User: What surface does this antibody Fv cover on its target, an SH3b domain-containing protein from Alphaproteobacteria?

Target sequence: MKFWSGVIVLFLIFVGYGREAPPVLFYNLKQEETNVRFGPSNQFPVKFSLKCRRLPVEIKQAHEEWYKIQDSEGEEGWVHKRMVFPGAIVLVTKKIPLTKEKKTSSAVLAHLSKGVLVKLKECHNQLCRVELKIGKKSLTGWVPEKNLWGISAPLP

Starting antibody: VH: EVQLVESGGGLVKPGGSLRLSCAASGFTFSDYYMHWVRQAPGKGLEWVSSINPKGDETYYADSVKGRFTISRDNSGNSLFLQMNSLRVEDTAVYYCARGRTSSYYYGDPAAFANWGQGTLVTVSS VL: QSVLTQTPSASGTPGQRVTISCSGSRSNFEDGFVYWFQQFPGAAPQLLIYRDDKRPSGVPARFSGSKSDTSASLAISGLRSEDEAHYYCAALDISLDTIVFGGGTKVTVL

The predicted pose of the binder on its target:
């Protein structure tokens, strides 16, 4: 009855529409120091330097062999494509607990400080499983998605 | 159903050339990185080459750089590997594999989940 | 190109637990993800583990992956005769922006 009519309408709209929202793309810095330039060539002066390997940056624009990037503070500039890689490392945006289970009331394994980098393993229901190294040990646990910066969209 | 079917393998003398093809179906081919991976008889897997979804960025293992050229035809859902100046050590089964999408992180569950059955290239005098 | 090192062989009797190791650099395992592939004779490789420890649909729960800072492991619990195959790890090579493979481990069921 009603299922059939709703399915037909949604299916036709989906097939005919074809366009999705533009993706939000993040890459990670390859080097311990990355010069960010005013323009897309080595002829442009350095605007600022980012001194953090694996730092996520948003890819805003591409021109030939250069990306226009934006950091978490909103600063923009150009880097050579070779200076970034398509990793899954994201930035913690405020102090948050790392929990053992996919439940916000779960046991706390550690507290993550603002600015810590973590490897994103998966996200479900606005919670993400992340991994980080403390000393010689790796910790894995769950944090709110909203407190992570650098997650590409749409998620796979 | 995702399907990848390689063709173009065969017997060739050292110094010769072959062109491998991979026909893709069951997915939006133009959204994905594509890869060639080879396996010499009795040996392990070796990554050979990769190409981005648009086809304008290509990557090669050092062992094949300058001799092999990867390309794609997105309208024809096909991946290619042009192999020139072939050597005996290029003898292998060549697989095509579907990689990640351009929207990213590594660990995309589609990446390397789908392989063709392979095509045998034999380089012998 | 980075090198992933696997022991060449492992064996066990039916019902036993077998563990396969894969060693590499810190960047192989910290910057990217580990994959495991199962390959039967005459067949293409099949994805067994992705994202270090996730199983694709249809892969039995007796296969599990784990990872440390420079190594990864595949465990097969409750070993069965159909598990006799070659197993390959793979991980990110940041200079190539793609995965590279380990040398493979032949698992024999005694």
């Amino acid at each position: 009855m009603k299922f059939w009519s709703g399915v037909i309408v949604l299916f036709l709209i989906f097939v005919g529409y074809g366009r999705e929202a533009p993706p939000v793309l993040f890459y990670n810095l390859k080097q311990e120091e990355t010069n960010v330039r005013f323009g897309p060539s080595n002829q442009f002066p350095v605007k600022f330097s980012l001194k953090c390997r694996r730092l996520p940056v948003e890819i805003k624009q591409a021109h030939e062999e250069w990306y226009k990037i934006q950091d978490s503070e909103g600063e923009e500039g150009w880097v050579h494509k070779r200076m970034v890689f398509p990793g899954a490392i994201v930035l913690v945006t405020k102090k948050i607990p790392l929990t053992k289970e996919k439940k916000t009331s779960s046991a706390v394994l550690a507290h993550l400080s603002k600015g810590v980098l973590v490897k994103l393993k998966e996200c479900h229901n606005q919670l993400c499983r992340v991994e980080l190294k403390i000393g010689k040990k790796s910790l894995t646990g769950w944090v709110p998605e909203k407190n992570l910066w650098g997650i590409s969209a749409p998620l796979p | 159903e995702v399907q990848l079917v390689e063709s173009g393998g065969g017997l060739v003398k050292p110094g010769g050339s072959l062109r491998l093809s991979c026909a893709a179906s069951g997915f939006t081919f133009s959204d994905y990185y594509m890869h060639w991976v080879r396996q010499a008889p009795g040996k392990g897997l070796e990554w050979v080459s990769s190409i981005n979804p648009k086809g304008d960025e290509t990557y090669y293992a050092d062992s094949v750089k300058g001799r092999f050229t990867i390309s794609r035809d997105n309208s024809g859902n096909s991946l290619f590997l042009q192999m020139n100046s072939l050597r005996v050590e290029d003898t292998a089964v060549y697989y095509c594999a579907r990689g990640r999408t351009s929207s990213y992180y590594y660990g995309d569950p589609a990446a390397f989940a789908n392989w063709g059955q392979g095509t045998l290239v034999t380089v012998s005098s | 190109q980075s090198v992933l090192t696997q022991t060449p062989s492992a064996s066990g009797t039916p019902g036993q637990r077998v563990t396969i190791s894969c060693s590499g650099s810190r960047s192989n395992f910290e910057d990217g993800f580990v994959y495991w592939f199962q390959q039967f004779p005459g067949a293409a490789p099949q994805l067994l583990i992705y994202r270090d420890d996730k199983r694709p649909s249809g892969v039995p729960a007796r296969f599990s992956g784990s990872k440390s800072d420079t190594s990864a492991s595949l465990a097969i619990s409750g070993l069965r005769s159909e598990d006799e195959a070659h197993y390959y790890c793979a991980a990110l090579d940041i200079s190539l922006d793609t995965i590279v493979f380990g040398g493979g481990t032949k698992v024999t069921v005694l």

Reply: It covers a largely basic surface, including target R53, R54, K119, K121 and R129, with a nonpolar stretch at F85, P86 and A88. Antibody residues are marked HC for heavy chain or LC for light chain, numbered sequentially along each. All structures and binding outcomes here are computer predictions, not measurements. Each variant is compared with the reference, the best design up to that point.

User: What does K to L at position 54 of the LC do?

Reply: Predicted binding is much stronger, and this variant becomes the reference. In CDR-L2, LC K54 forms a salt bridge with target E122, while leucine simply rests against that residue. Removing a positive charge near target K121 and R129 may be worth more than the bridge. Elsewhere, HC Y105 moves from target A88 to A153 and P154, and LC I94 gains a backbone hydrogen bond to target K30.

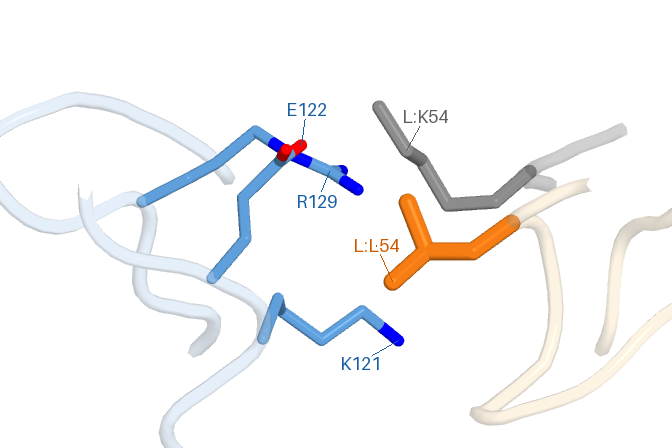
LC K to L at position 54, with the old side chain gray, the new one orange, and target K121, E122 and R129 blue. Here and below, any dashes link polar atoms that lie close in one sampled model; the discussion ignores those that don't recur across predictions.

User: How about Y to S at HC position 104 with D to N at LC position 31?

Reply: Predicted affinity falls sharply. In CDR-L1, LC D31 bridges to both target R53 and R54; asparagine, similar in shape but neutral, keeps only the contact with target F85. In CDR-H3, the serine gives up the packing of HC Y104 against target A88. The lost charge is a likely cause, though either replacement could contribute.

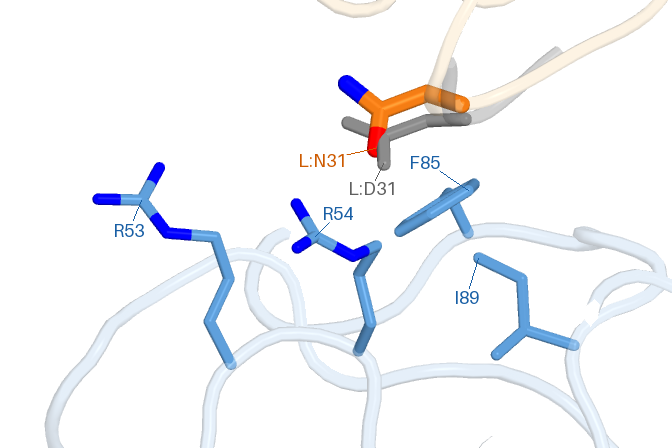
LC D to N at position 31, beside target R53, R54 and F85.

User: And Y to F at HC position 105 with L to I at LC position 54?

Reply: Predicted binding is essentially unchanged, so the reference stays. HC F105 lies against target A88 and L120 instead of A153 and P154, and LC I54 still meets target E122. One set of nonpolar contacts seems to substitute for another.

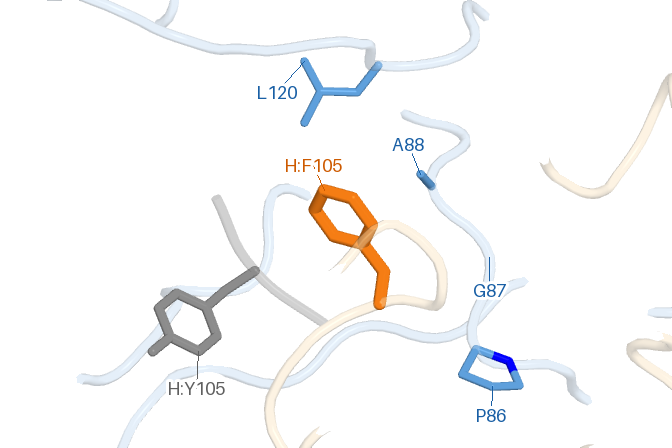
HC Y to F at position 105 near target A88 and L120, with the old binder overlaid on the new pose.

User: What happens with D to E at LC position 31 alone?

Reply: Computed binding goes down a long way. Glutamate keeps the salt bridge to target R53 but loses R54 and F85, and the pose shifts. The charge is the same, so the extra methylene apparently spoils a fit that depends on aspartate's shorter reach.

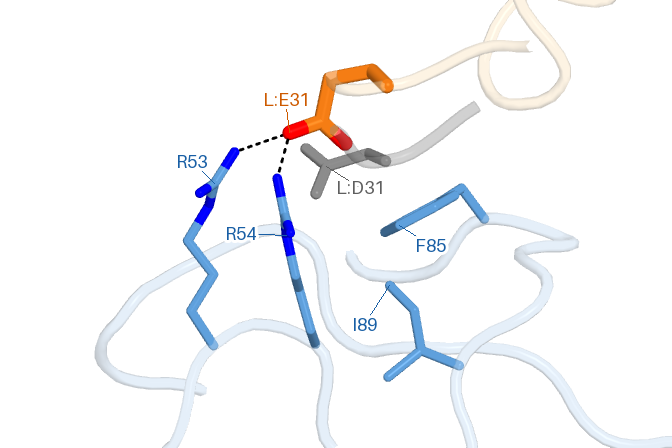
LC D to E at position 31, with target R53, R54 and F85.

User: What about Y to T at HC position 104 plus L to Q at LC position 54?

Reply: The predicted effect is about neutral, and neither replacement is kept. HC T104 loses target A88 and only grazes S152. LC Q54 stays against target E122 and adds a hydrogen bond to the K121 backbone. That a polar residue serves here suggests the earlier gain comes from removing lysine more than from adding a hydrophobic group.

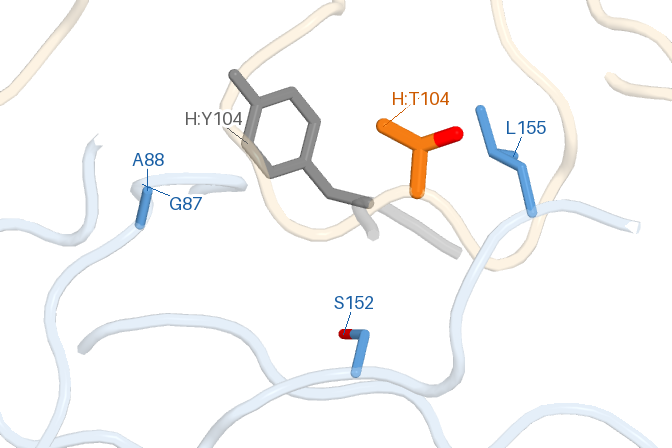
HC Y to T at position 104, near target A88 and S152.

User: Suppose R to T at HC position 100 accompanies D to S at LC position 31?

Reply: Predicted binding is far weaker. LC S31 touches target R54 and F85 but cannot form either salt bridge, and HC T100 loses the arginine's contact with target P86. The two effects are not separated, but the result fits a need for aspartate beside the target's arginine pair.

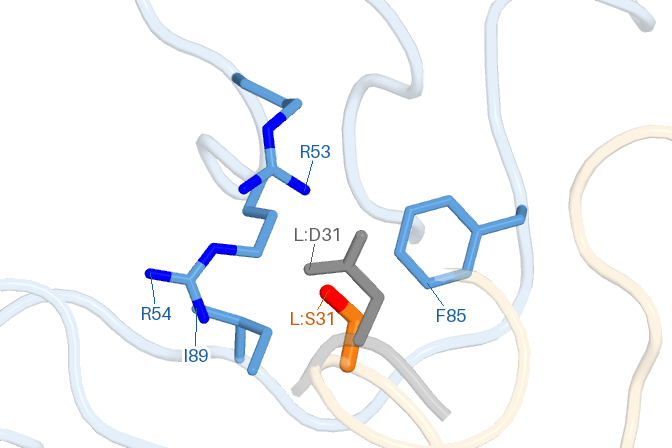
LC D to S at position 31, alongside target R53, R54 and F85.

User: How does Y to N at HC position 106 fare with D to Q at LC position 53?

Reply: The predicted effect is strongly negative. HC Y106 lies against target E122 and C123, whereas asparagine settles by A88 and I151 and hydrogen bonds to the G150 and S152 backbone. LC Q53 loses the aspartate's salt bridge to target R129. The new hydrogen bonds apparently cannot make up for the missing ring, the missing charge, or both.

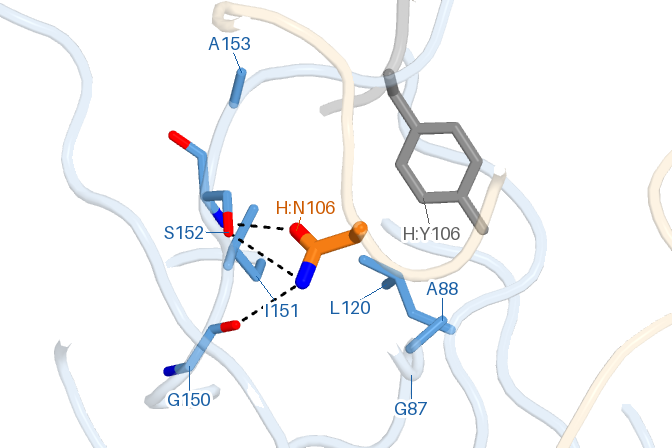
HC Y to N at position 106 near target A88, G150, I151 and S152, with the old binder overlaid on the new pose.

User: What does I to K at LC position 94 give?

Reply: Predicted binding is reduced. This CDR-L3 residue still touches target K30 and F85, but its backbone hydrogen bond to K30 is gone, and it now puts a positive charge near target R53. Repulsion is a plausible reason for the drop.

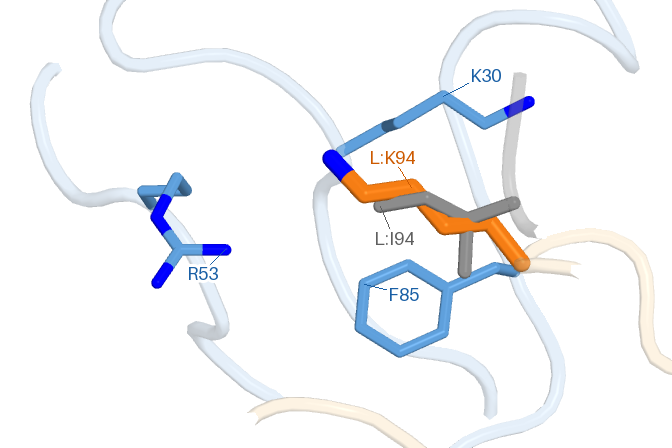
LC I to K at position 94, with target K30, R53 and F85.

User: And two LC replacements, D to E at position 31 and I to L at position 94?

Reply: Predicted affinity falls steeply. This time LC E31 reaches both target R53 and R54, yet it still loses F85. LC L94 keeps target F85 but drops the backbone hydrogen bond to K30. Having both salt bridges is apparently insufficient, and the close fit of aspartate may matter as well.

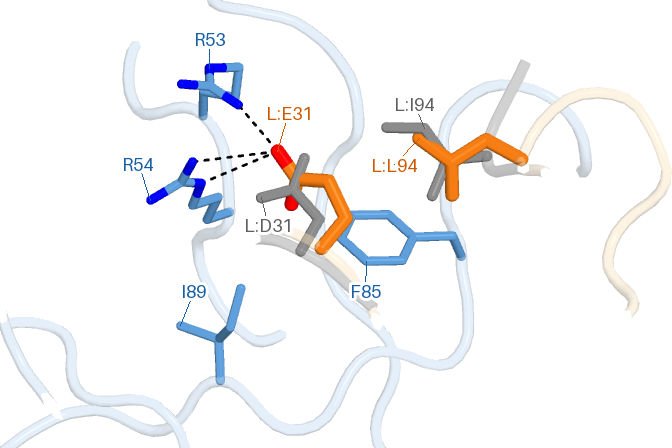
LC D to E at position 31 and I to L at position 94, near target R53, R54 and F85.

User: What about G to D at LC position 32?

Reply: Computed binding goes down. The backbone hydrogen bond from this position to target K119 survives, but the one from LC F29 disappears, and the new carboxylate finds no salt bridge. Aspartate may disturb CDR-L1 while offering nothing in return, even on a basic surface.

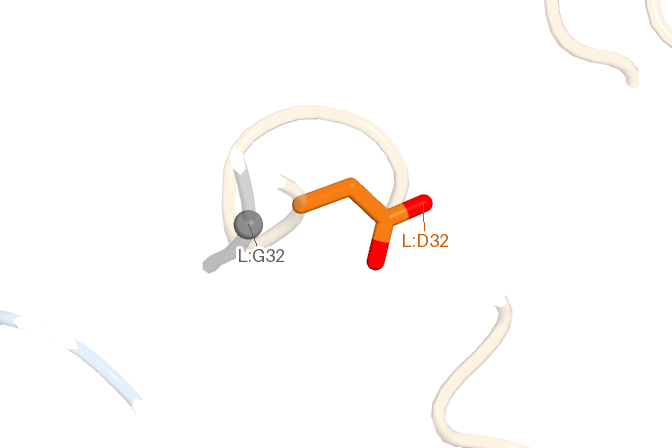
LC G to D at position 32, with no target residue close enough to show.

User: How does S to I at HC position 103 turn out?

Reply: Predicted binding is weaker. Serine only brushes the target, while isoleucine sits against target P23 and P154. However, LC F29 and I94 lose their backbone hydrogen bonds, and LC K67 loses its salt bridge to target E131. The added bulk may gain local contact by unsettling the LC.

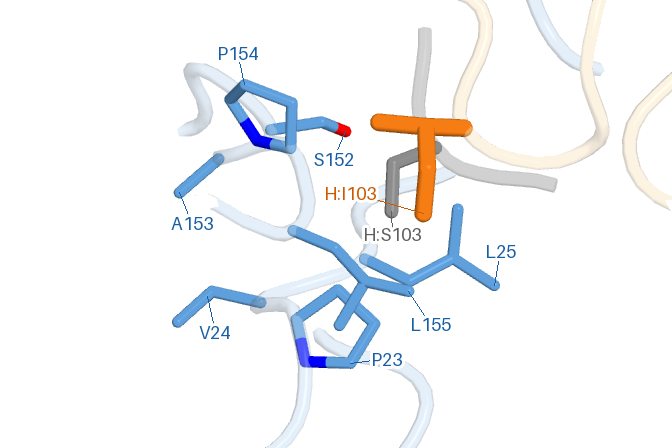
HC S to I at position 103, near target P23, L25 and P154.

User: What if Y to V at HC position 105 is paired with G to D at LC position 32?

Reply: Computed binding stays roughly level, and the reference holds. HC V105 leaves target A153 and P154 for faint contact with C123 and I151, while LC D32 keeps the backbone bond to target K119. The salt bridge to target K81 passes from HC E57 to HC D56. The contacts do not clearly explain why the pair is tolerated when LC D32 alone is unfavorable.

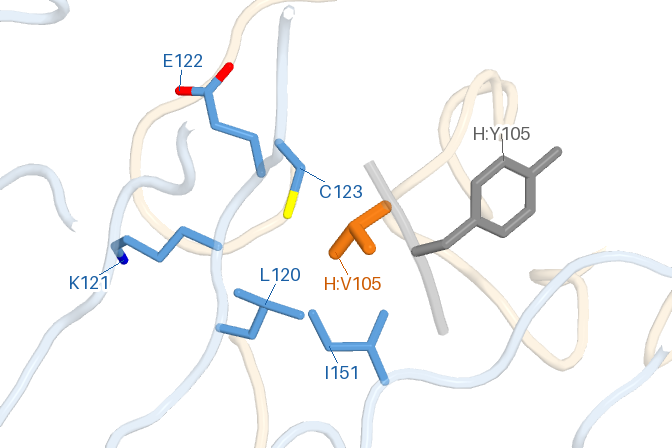
HC Y to V at position 105 near target C123 and I151, with the old binder overlaid on the new pose.

User: And T to L at HC position 101?

Reply: Predicted affinity rises, making this variant the reference. Neither side chain has a lasting target contact here, so the benefit may be indirect, perhaps through the shape of CDR-H3. LC D31 adds packing against target R54 and LC R51 gains a backbone hydrogen bond to target K121, while HC R100 leaves target P86.

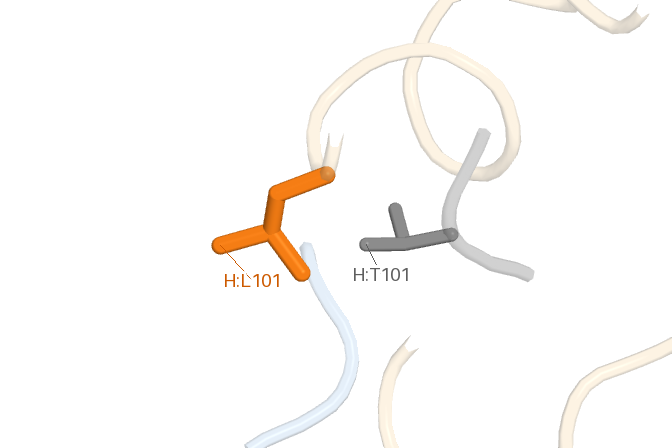
HC T to L at position 101, with the old binder overlaid on the new pose and no target residue near enough to show.

User: What comes of R to L at HC position 100 with G to V at LC position 32?

Reply: Predicted binding is improved, and both replacements join the reference. HC position 100 has no stable target contact before or after, and LC V32 retains the backbone bond to target K119. The gains lie elsewhere: HC Y106 meets target S152, LC L92 meets target F85, and LC E30 bridges to target R53. Shedding a positive charge or restraining a flexible glycine site could help, but neither is isolated.

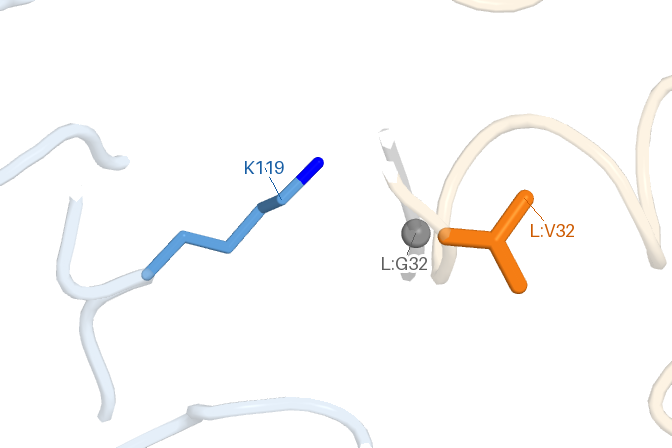
LC G to V at position 32, beside target K119.

User: How about D to Y at position 31 and D to S at position 53, both in the LC?

Reply: Predicted binding is greatly reduced. In the reference, LC D31 pairs with target R53 and R54, and LC D53 with target K121 and R129. The variant cannot be placed reliably on the target, so its contacts are unknown. Removing both acids presumably takes away two electrostatic anchors.

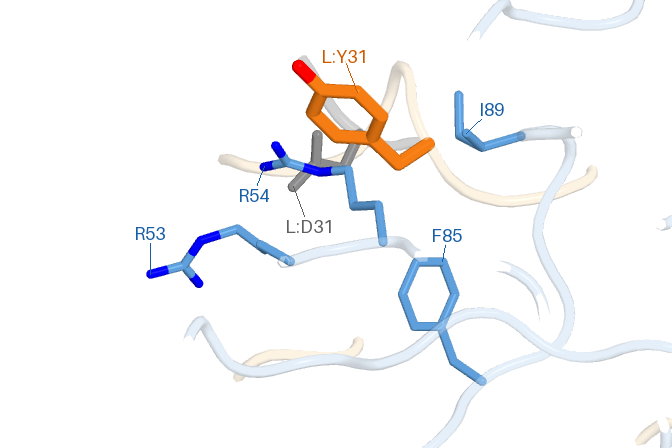
LC D to Y at position 31, with target R53, R54 and F85.

User: And L to Y at position 92 with T to S at position 98, also in the LC?

Reply: The predicted effect is positive, so this variant is now the reference. LC Y92 lies against target F85 and P86, as leucine does, while LC position 98 makes no persistent contact with either side chain. HC Y59 gains a hydrogen bond to target Y27 as HC E57 loses one to target Y67. An aromatic ring may suit the phenylalanine and proline surface better, though the serine could also contribute.

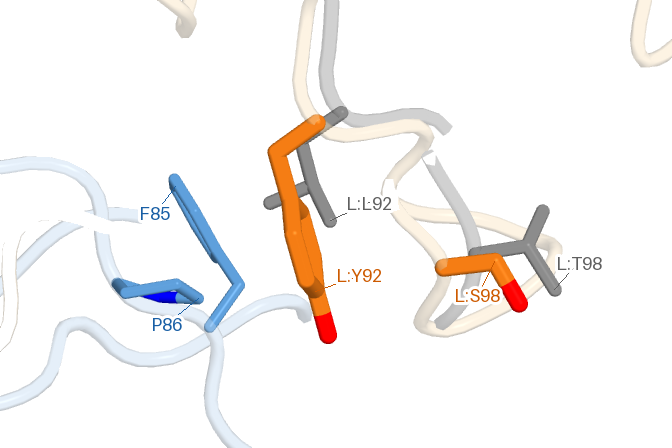
LC L to Y at position 92 and T to S at position 98, with target F85 and P86.

User: What does F to Y at LC position 29 do?

Reply: Predicted affinity hardly moves, and the reference is retained. Either ring only skims target K119, so the added hydroxyl seems to have little to engage.

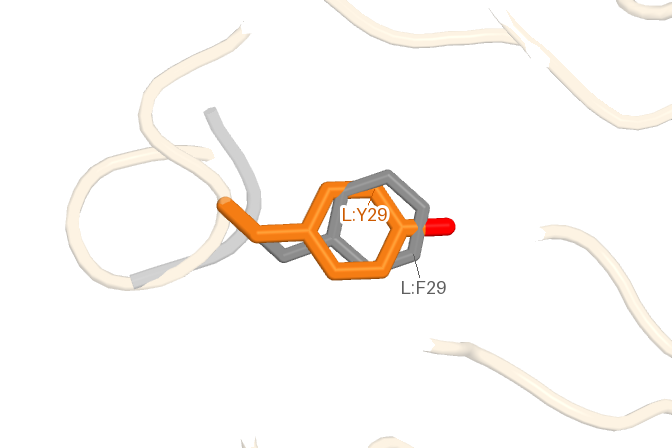
LC F to Y at position 29, with no target residue close enough to show.

User: Which design is best overall?

Reply: It is the current reference: VH: EVQLVESGGGLVKPGGSLRLSCAASGFTFSDYYMHWVRQAPGKGLEWVSSINPKGDETYYADSVKGRFTISRDNSGNSLFLQMNSLRVEDTAVYYCARGLLSSYYYGDPAAFANWGQGTLVTVSS VL: QSVLTQTPSASGTPGQRVTISCSGSRSNFEDVFVYWFQQFPGAAPQLLIYRDDLRPSGVPARFSGSKSDTSASLAISGLRSEDEAHYYCAAYDISLDSIVFGGGTKVTVL

Its predicted binding is far stronger than that of the starting antibody, and its interface is modelled with confidence. It carries HC L100 and L101, together with LC V32, L54, Y92 and S98.

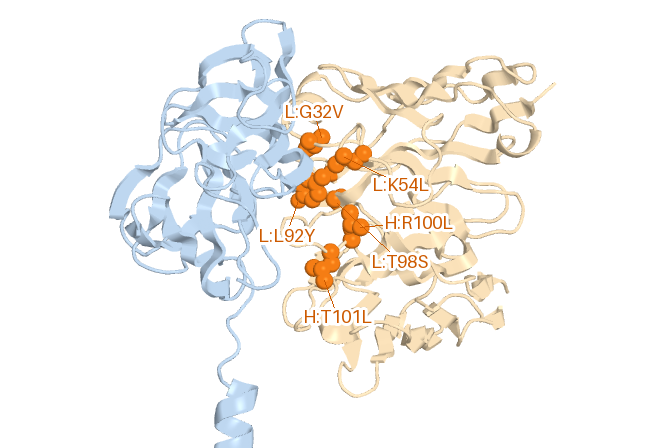
The whole final complex, with the target pale blue, the binder pale orange, and side chains that differ from the start as orange spheres.

User: So what does this target want from a binder?

Reply: The predictions favor precisely placed acids supported by nonpolar packing. The clearest preference is aspartate at LC position 31, which pairs with target R53 and R54 while touching F85. Every variant that replaces it fares much worse, even with glutamate. LC D53, facing target K121 and R129, and HC Y106, which ends up against target P23, L25 and S152 through P154, also look worth keeping, although they are only changed together.

At LC position 54, beside target E122, a neutral side chain is favored. Around target F85 and P86, the best design uses aromatic LC Y92 and aliphatic LC I94. Leucine is favored at HC position 101, where it finally rests against target P154, and HC L100 with LC V32 is favored as a pair. HC positions 104 and 105 appear more tolerant.

The predictions argue against lysine at LC positions 54 and 94, aspartate introduced alone at LC position 32, and the bulk of isoleucine at HC position 103. On this basic surface, they favor keeping acids that already have partners and avoiding new positive charge near the target's arginines.